Shaping a nanobody against a HemN C-terminal domain

The target is a HemN C-terminal domain-containing protein from Chloroflexota, and the chain used here may be just one domain of it.

Target sequence: MNEKIGPELQLSETVILGLRLSEGIEAVEIQRRFGIDLLRQYRQQVAEAVSLGLLECAGSRIRLTRKGRLLGNEVFWRFLPE

The site combines a helical face, including L9, E13, I16, N73 and W77, with loop residues at both ends of the chain. The binder is a 125-residue nanobody, numbered sequentially rather than by an antibody scheme.

Starting nanobody: DVQLVESGGGLVNPGGSLRLSCAASGRTSSINIMGWFRQAPGKEREFVVAILVSGFTLDAVSLEGRFTISRDNAKNTVYLQINSLRPEDTAVYYCASSLSRRYRRTPLADFYQYWGQGTLVTVSS

The two are predicted to dock like this:
């Protein structure tokens, strides 16, 4: 397989792996590591997942709800590159 | 100019397990996604599971985690582990590869350029 992973996929996977952790992912840390405002980049995806009860936001931190952990892939595919 | 060869299909009892293999040859360094699809008699081909270039995997939610993909890059081979087999899992299983980087389209069969001939899995009733 191709051994080079592009930056768009790297960002997506970092977000997904972070959401699998109980503490979730901190948007400030993504800005520091990637130079990207996570909550702006994925604004629609985050808003939709929050409206479905799958994610929650506390300031700049996002994490899966209990429902989101049960339905993990319903959240994760939204962050893959188009 | 990618060739895919599946193996490992056969007859199994309900509740059993089976491991399928898919060996890739040719322009394997251009492959970004490898996946498994299946087609039951009289049904459309459906997505089962895939592995991305990074090692990240995506599976069909309807299959309840019973299907796991893994890979051996040294052999250019991916494996499909099928557990807790049910009669409705009876199908021809196809390996497919995509050279595309549009990873959100991973579950879509039309996005795969190269396909194997398939291997039949029959689960007795």
């Amino acid at each position: 397989m191709n051994e080079k992973i592009g930056p768009e996929l790297q960002l997506s996977e970092t977000v997904i792996l972070g959401l699998r952790l109980s503490e979730g992912i901190e948007a400030v840390e993504i800005q520091r590591r990637f130079g990207i405002d996570l909550l702006r980049q994925y604004r629609q995806q985050v808003a939709e997942a929050v409206s479905l009860g799958l994610l929650e936001c506390a300031g700049s931190r996002i994490r899966l709800t209990r429902k989101g952990r049960l339905l993990g892939n319903e959240v994760f595919w939204r962050f893959l590159p188009e | 100019d990618v060739q895919l060869v599946e193996s490992g299909g056969g007859l199994v009892n309900p509740g059993g397990s089976l491991r399928l293999s898919c060996a890739a040859s040719g322009r394997t360094s251009s492959i970004n996604i490898m996946g498994w699809f299946r087609q039951a008699p009289g049904k459309e081909r459906e997505f089962v599971v895939a592995i991305l270039v990074s090692g990240f995997t995506l599976d069909a939610v309807s299959l309840e985690g019973r299907f796991t993909i893994s890979r051996d890059n040294a052999k250019n081979t991916v494996y499909l582990q099928i557990n807790s087999l049910r009669p409705e899992d009876t199908a021809v299983y196809y390996c497919a590869s995509s050279l595309s980087r549009r990873y959100r389209r991973t579950p879509l069969a039309d996005f795969y350029q190269y396909w194997g001939q398939g291997t039949l899995v029959t689960v007795s009733s």

All structures and binding effects described here are computed, not measured.

In the starting model, the nanobody's CDR1 lies along target M1 and N2. CDR2 reaches from the target's N-terminus across E13 and I16 to N73, while CDR3 meets L9, W77 and the tail from L80 to E82. Substitutions are always in the nanobody, and each mutant is made from and compared with the working design, the best one so far.

The mutant R104->Q/T106->H comes out ahead in the prediction. R104 rests against target W77, L80 and E82, hydrogen-bonds to the backbone of R78 and L80, and forms a main-chain hydrogen bond with P81. Glutamine, whose amide is also a good donor, keeps all of this and gives up only the salt bridge to E82, which therefore looks dispensable. H106 grazes target W77 and L80, where threonine had no lasting contact. Either substitution could supply the gain, and both enter the working design.

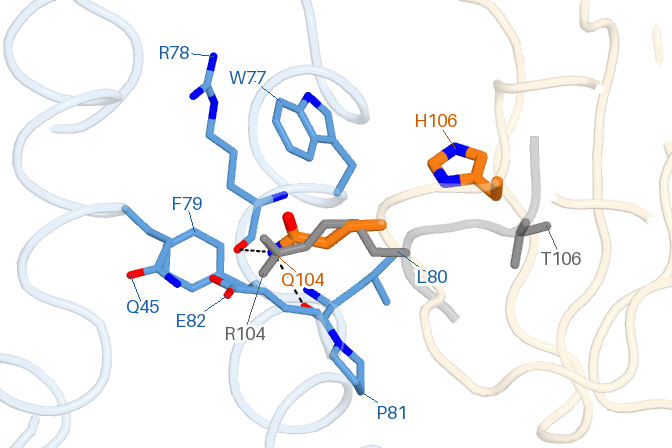
R104->Q/T106->H near target W77, R78 and L80 to E82, with old side chains gray, new ones orange and target residues blue. Here and below, any dashes link polar atoms that lie close in one sampled model; only those that persist from model to model count as bonds in the text.

With I31->M/Y103->N, the prediction puts the nanobody far behind, and it has no reliable placement on the target. I31 had touched target M1 and bonded to N2 through the main chain. Y103 had lain against target L9, L80 and P81, with its own main-chain bond to P81. A small, polar asparagine would cover that nonpolar patch poorly, which is a plausible cause, though the methionine may contribute.

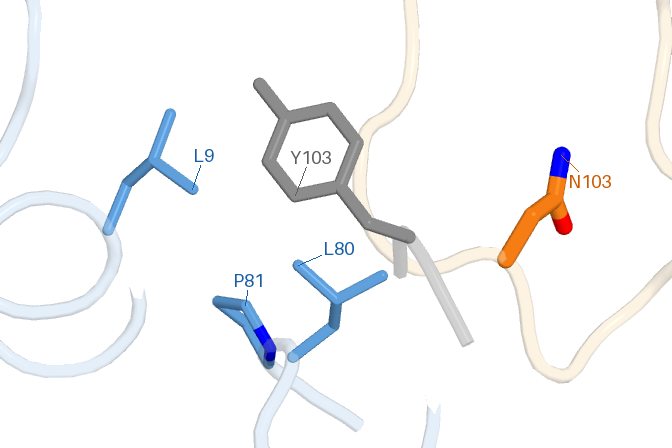
Y103->N, laid onto the working design's pose, beside target L9, L80 and P81.

S54->I/D110->S also comes out far behind, with no trustworthy model of the complex. S54 sits against target I5 and hydrogen-bonds to E13, whereas D110 in CDR3 has no persistent target contact. Isoleucine has no hydroxyl to offer the glutamate and needs more room, so suspicion falls on position 54, although this pair alone cannot settle it.

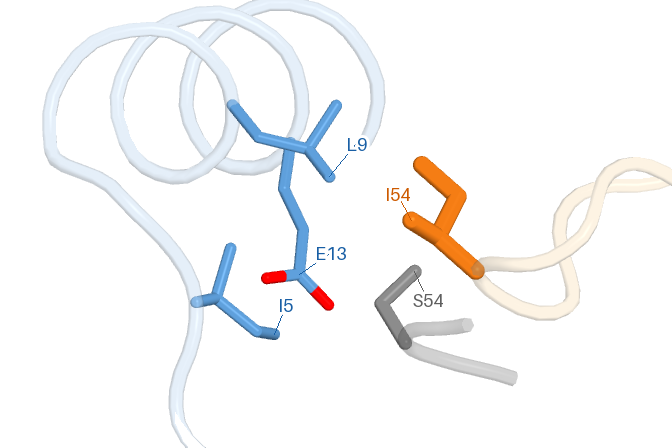
S54->I beside target I5, L9 and E13.

For S29->N/Y103->W, the predicted result is far behind the working design, and the binding mode is uncertain. S29 had bonded to target N2 through its backbone, which asparagine could in principle also do. Tryptophan keeps position 103 aromatic, but its larger ring system may not fit among target L9, L80 and P81. Both replacements of Y103 have come with a second substitution, so the case for tyrosine is only suggestive.

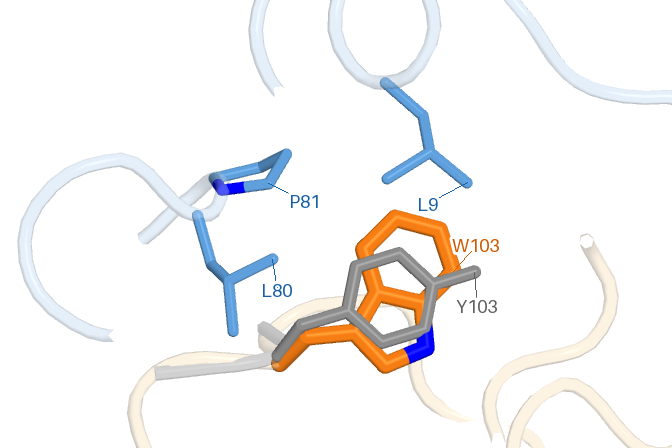
Y103->W beside target L9, L80 and P81.

L52->T/R102->Y lands far behind in the prediction, without a dependable orientation on the target. L52 had only brushed target M1, L9, E13 and L80, while R102 had lain against E82 and hydrogen-bonded to its backbone. Tyrosine removes a flexible, positive side chain from the target's acidic end, and threonine may leave a gap beneath CDR2. The two effects cannot be separated.

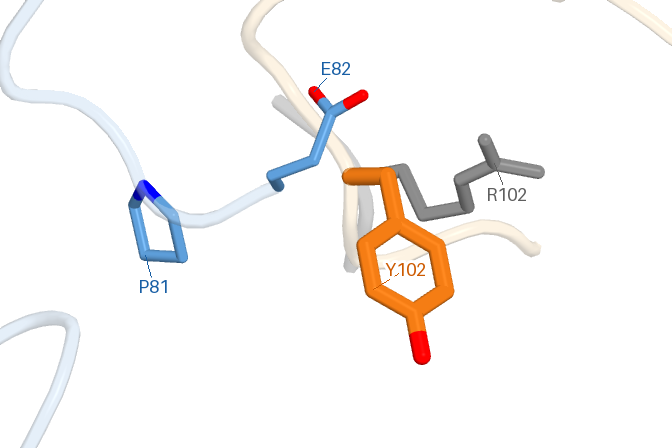
R102->Y beside target P81 and E82.

The prediction places T28->N/I31->F plainly behind. T28 had a main-chain bond to target M1, and I31 had contacts with M1 and N2; neither new residue holds on to the target. The loss spreads, as nanobody S29 and N32 give up their hydrogen bonds to N2 and M34 leaves M1. Perhaps the bulkier ring or the asparagine shifts CDR1, with nothing gained elsewhere to compensate.

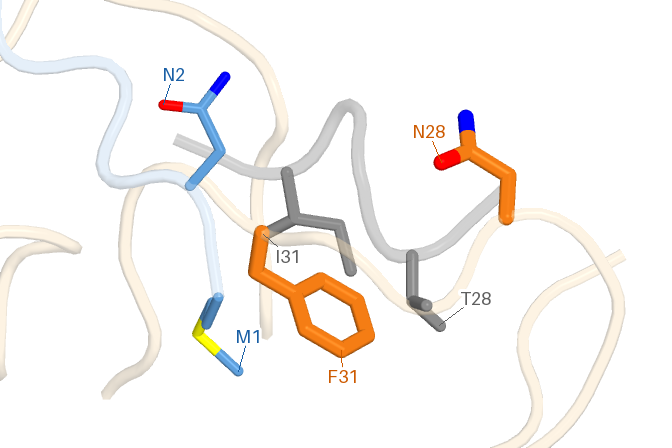
T28->N/I31->F near target M1 and N2.

V53->K/Q104->K comes out far behind, and the prediction cannot seat it with any certainty. V53 had touched target N2 and E3, and Q104 had been bonded to the backbone of the target's tail. Positive charge at 104 is unlikely to be the problem in itself, since arginine makes the same backbone bonds. Lysine may lack the flat arrangement of donors that arginine and glutamine share, or the trouble may lie with the long, charged side chain at 53.

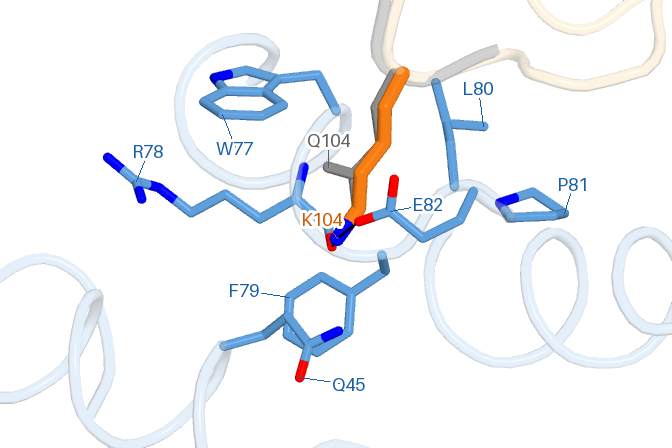
Q104->K near target W77, R78 and L80 to E82.

The triple mutant S29->N/S54->I/F56->L falls far behind in the prediction, and no convincing complex emerges. Before the change, S29 bonds to the target backbone at N2, S54 bonds to E13, and F56 lies across E13, I16 and R20. Both S29->N and S54->I have already appeared in mutants that fared badly, so this result says little about leucine at 56.

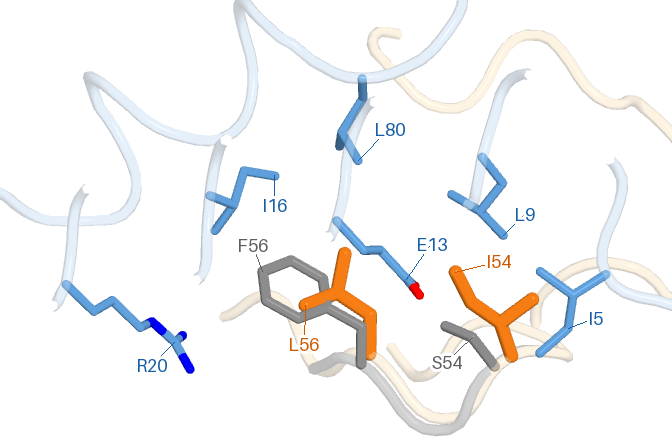
S54->I and F56->L, laid onto the working design's pose, near target I5, L9, E13, I16 and R20.

On its own, S54->I comes out far behind in the prediction, again leaving the nanobody without a settled position. This substitution is thus enough to account for both earlier mutants that carried it. Serine's small hydroxyl side chain can reach target E13 while fitting next to I5. Isoleucine probably crowds that spot and leaves the carboxylate without its partner.

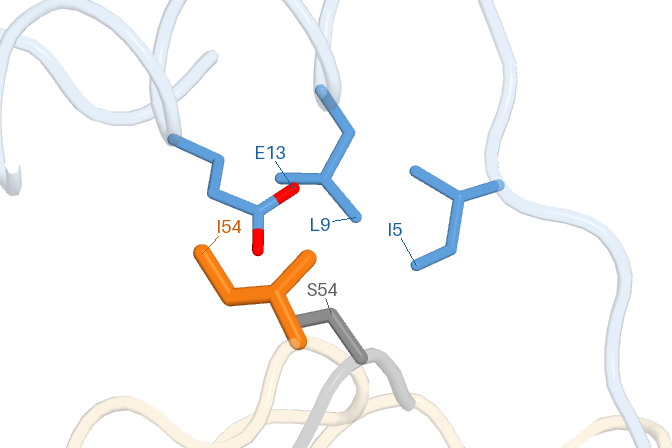
S54->I alone, with target I5, L9 and E13.

Another single substitution, F56->Q, is predicted to be far behind, with no credible docking arrangement. The phenylalanine had covered target I16 and lain alongside E13 and R20. Although those charged neighbours might seem to invite a polar residue, their side chains have nonpolar stems, and with I16 they offer a fairly greasy surface. Glutamine presumably covers it poorly.

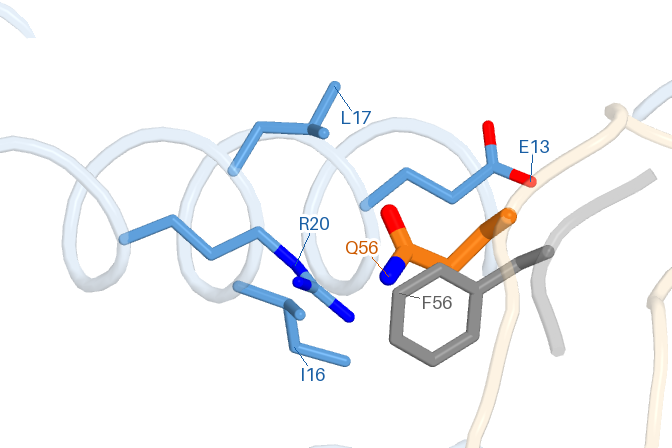
F56->Q beside target E13, I16, L17 and R20.

S54->K/R102->M ends up far behind in the prediction, its placement unresolved. It removes both the serine that bonds to target E13 and the arginine that bonds to the backbone of E82. Lysine could in principle pair with E13, but like isoleucine it is much bigger than serine, which fits the idea that space at 54 is tight. The uncharged methionine at 102 may share the responsibility.

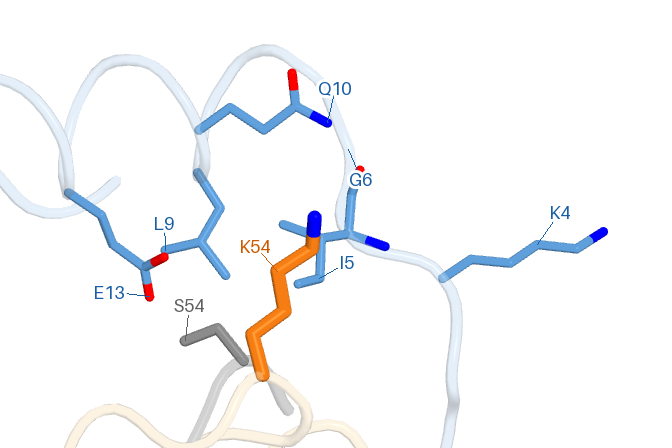
S54->K, laid onto the working design's pose, near target I5, L9 and E13.

V53->I/R101->K/P107->M comes out ahead in the prediction. M107 now leans on target W77, where proline made no lasting contact, and a flexible, sulfur-containing side chain is a natural partner for an indole ring. I53 keeps valine's contact with target E3 but not with N2, and K101 only skims P81, as arginine did.

The wider interface shifts too. Nanobody T57 gains a backbone hydrogen bond to target R20, framework V61 meets G72, and H106 hydrogen-bonds to N73, while T28 and S29 lose their main-chain bonds to M1 and N2 and I31 leaves M1. Those CDR1 contacts appear expendable when the helical face is better engaged. M107 is a tempting explanation, but no mutant isolates it, and all three substitutions are carried into the working design.

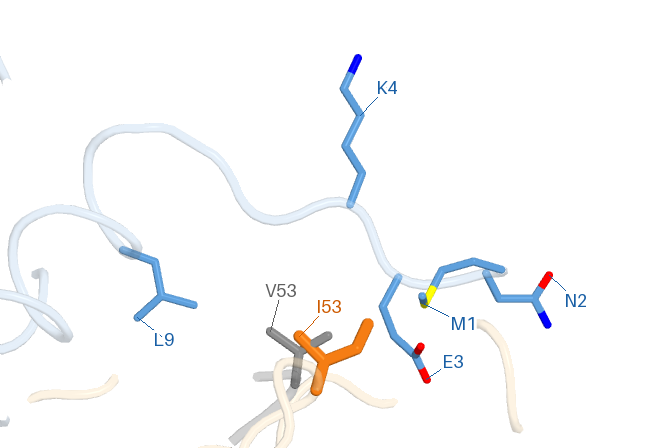
V53->I near target M1 to K4 and L9.

Made alone in this new background, F56->L comes out ahead in the prediction and joins the working design. Leucine touches target E13, I16 and L17, just as phenylalanine does after the shift. Elsewhere, nanobody L52 loses contact with target L9, V61 with G72, and R102 loses its hydrogen bond to the backbone of E82, so the contacts do not explain the gain. Taken with the glutamine result, it suggests that position 56 needs a hydrophobic side chain, though not an aromatic one. It also shows how a useful substitution can go unnoticed in company such as S54->I.

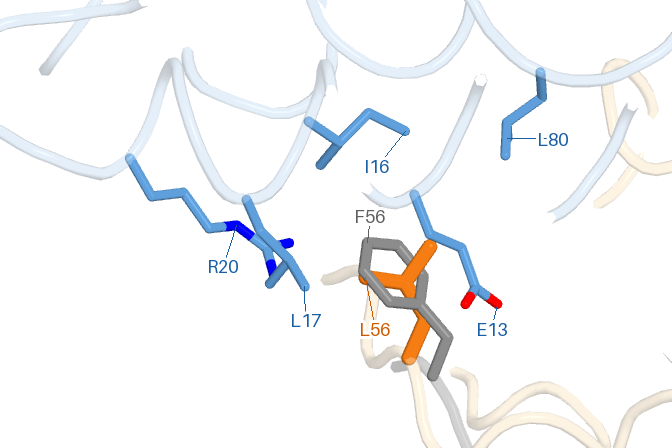
F56->L beside target E13, I16, L17, R20 and L80.

Q113->D comes out about level in the prediction and is not kept. Neither residue at this CDR3 position makes a lasting contact, so the added charge has no evident partner on the target. Nanobody L58 picks up target F76 while H106 slips off W77, with no apparent net effect.

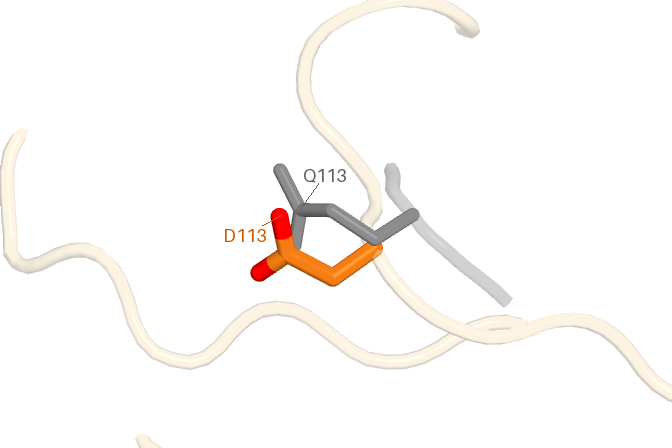
Q113->D, with no target residue close enough to be drawn.

With A109->P, the prediction is essentially unchanged, and the working design keeps its alanine. Neither side chain engages the target. Proline restricts the backbone, but this part of CDR3 seems to accept that without benefit or cost.

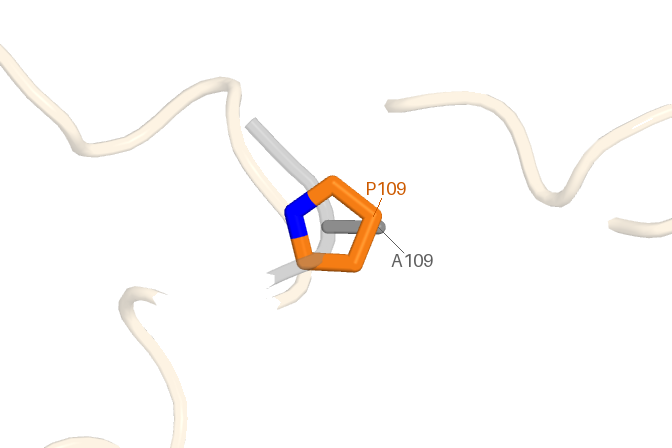
A109->P, with no target residue near enough to show.

I31->L is neither clearly ahead nor behind in the prediction, and is not carried forward. By now I31 only grazes target K4, and leucine makes no persistent contact, although nanobody R102 regains its hydrogen bond to the backbone of E82. With this part of CDR1 largely off the target, swapping one aliphatic side chain for its isomer seems to matter little.

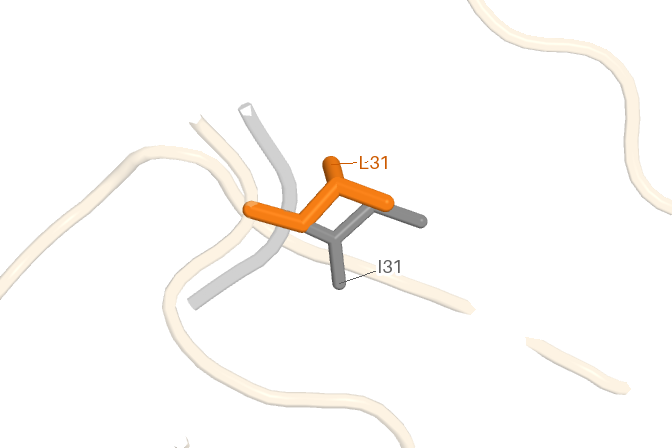
I31->L, with no target residue within drawing range.

The best design overall therefore carries V53->I/F56->L/R101->K/R104->Q/T106->H/P107->M. It comes out far ahead of the starting nanobody in the prediction, with a confidently modelled interface.

Final nanobody: DVQLVESGGGLVNPGGSLRLSCAASGRTSSINIMGWFRQAPGKEREFVVAILISGLTLDAVSLEGRFTISRDNAKNTVYLQINSLRPEDTAVYYCASSLSKRYQRHMLADFYQYWGQGTLVTVSS

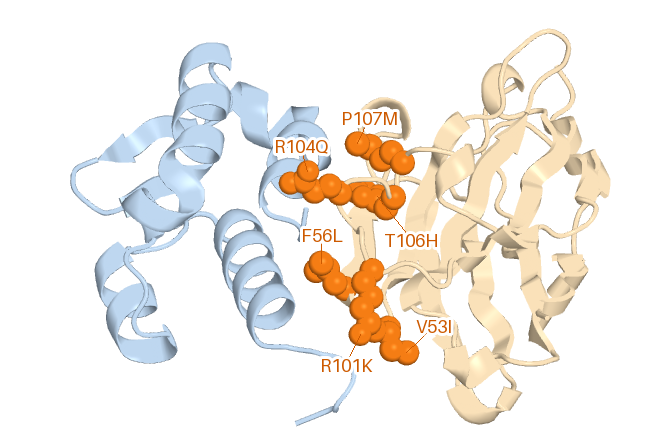
The whole final complex, with the target pale blue, the nanobody pale orange and side chains that differ from the start as orange spheres.

Against this target, the predictions favor an interface carried by CDR2 and CDR3. In CDR2, the firmest preferences are a small hydrogen-bonding serine at 54, facing target E13 and I5, and a hydrophobic residue at 56, with leucine preferred, over E13, I16 and L17. Alongside them, nanobody T57 makes a backbone hydrogen bond to target R20, L58 rests on N73 and L80, and framework V61 meets L71. CDR1 contributes little beyond a backbone hydrogen bond from S29 to target K4.

In CDR3, where the evidence comes from combined substitutions, the predictions favor arginine at 102 beside target E82, tyrosine at 103 over L9, L80 and P81, and a donor such as glutamine at 104 for the backbone of R78 and L80, with no salt bridge required. Histidine at 106 bonds to target N73 and joins methionine at 107 against W77. The things to avoid are a bulky residue at 54 and a polar one such as glutamine at 56, and, less certainly, replacing R102 or Y103 or putting lysine at 53 or 104. The substitutions tried away from the interface, at 109 and 113, bring no predicted gain.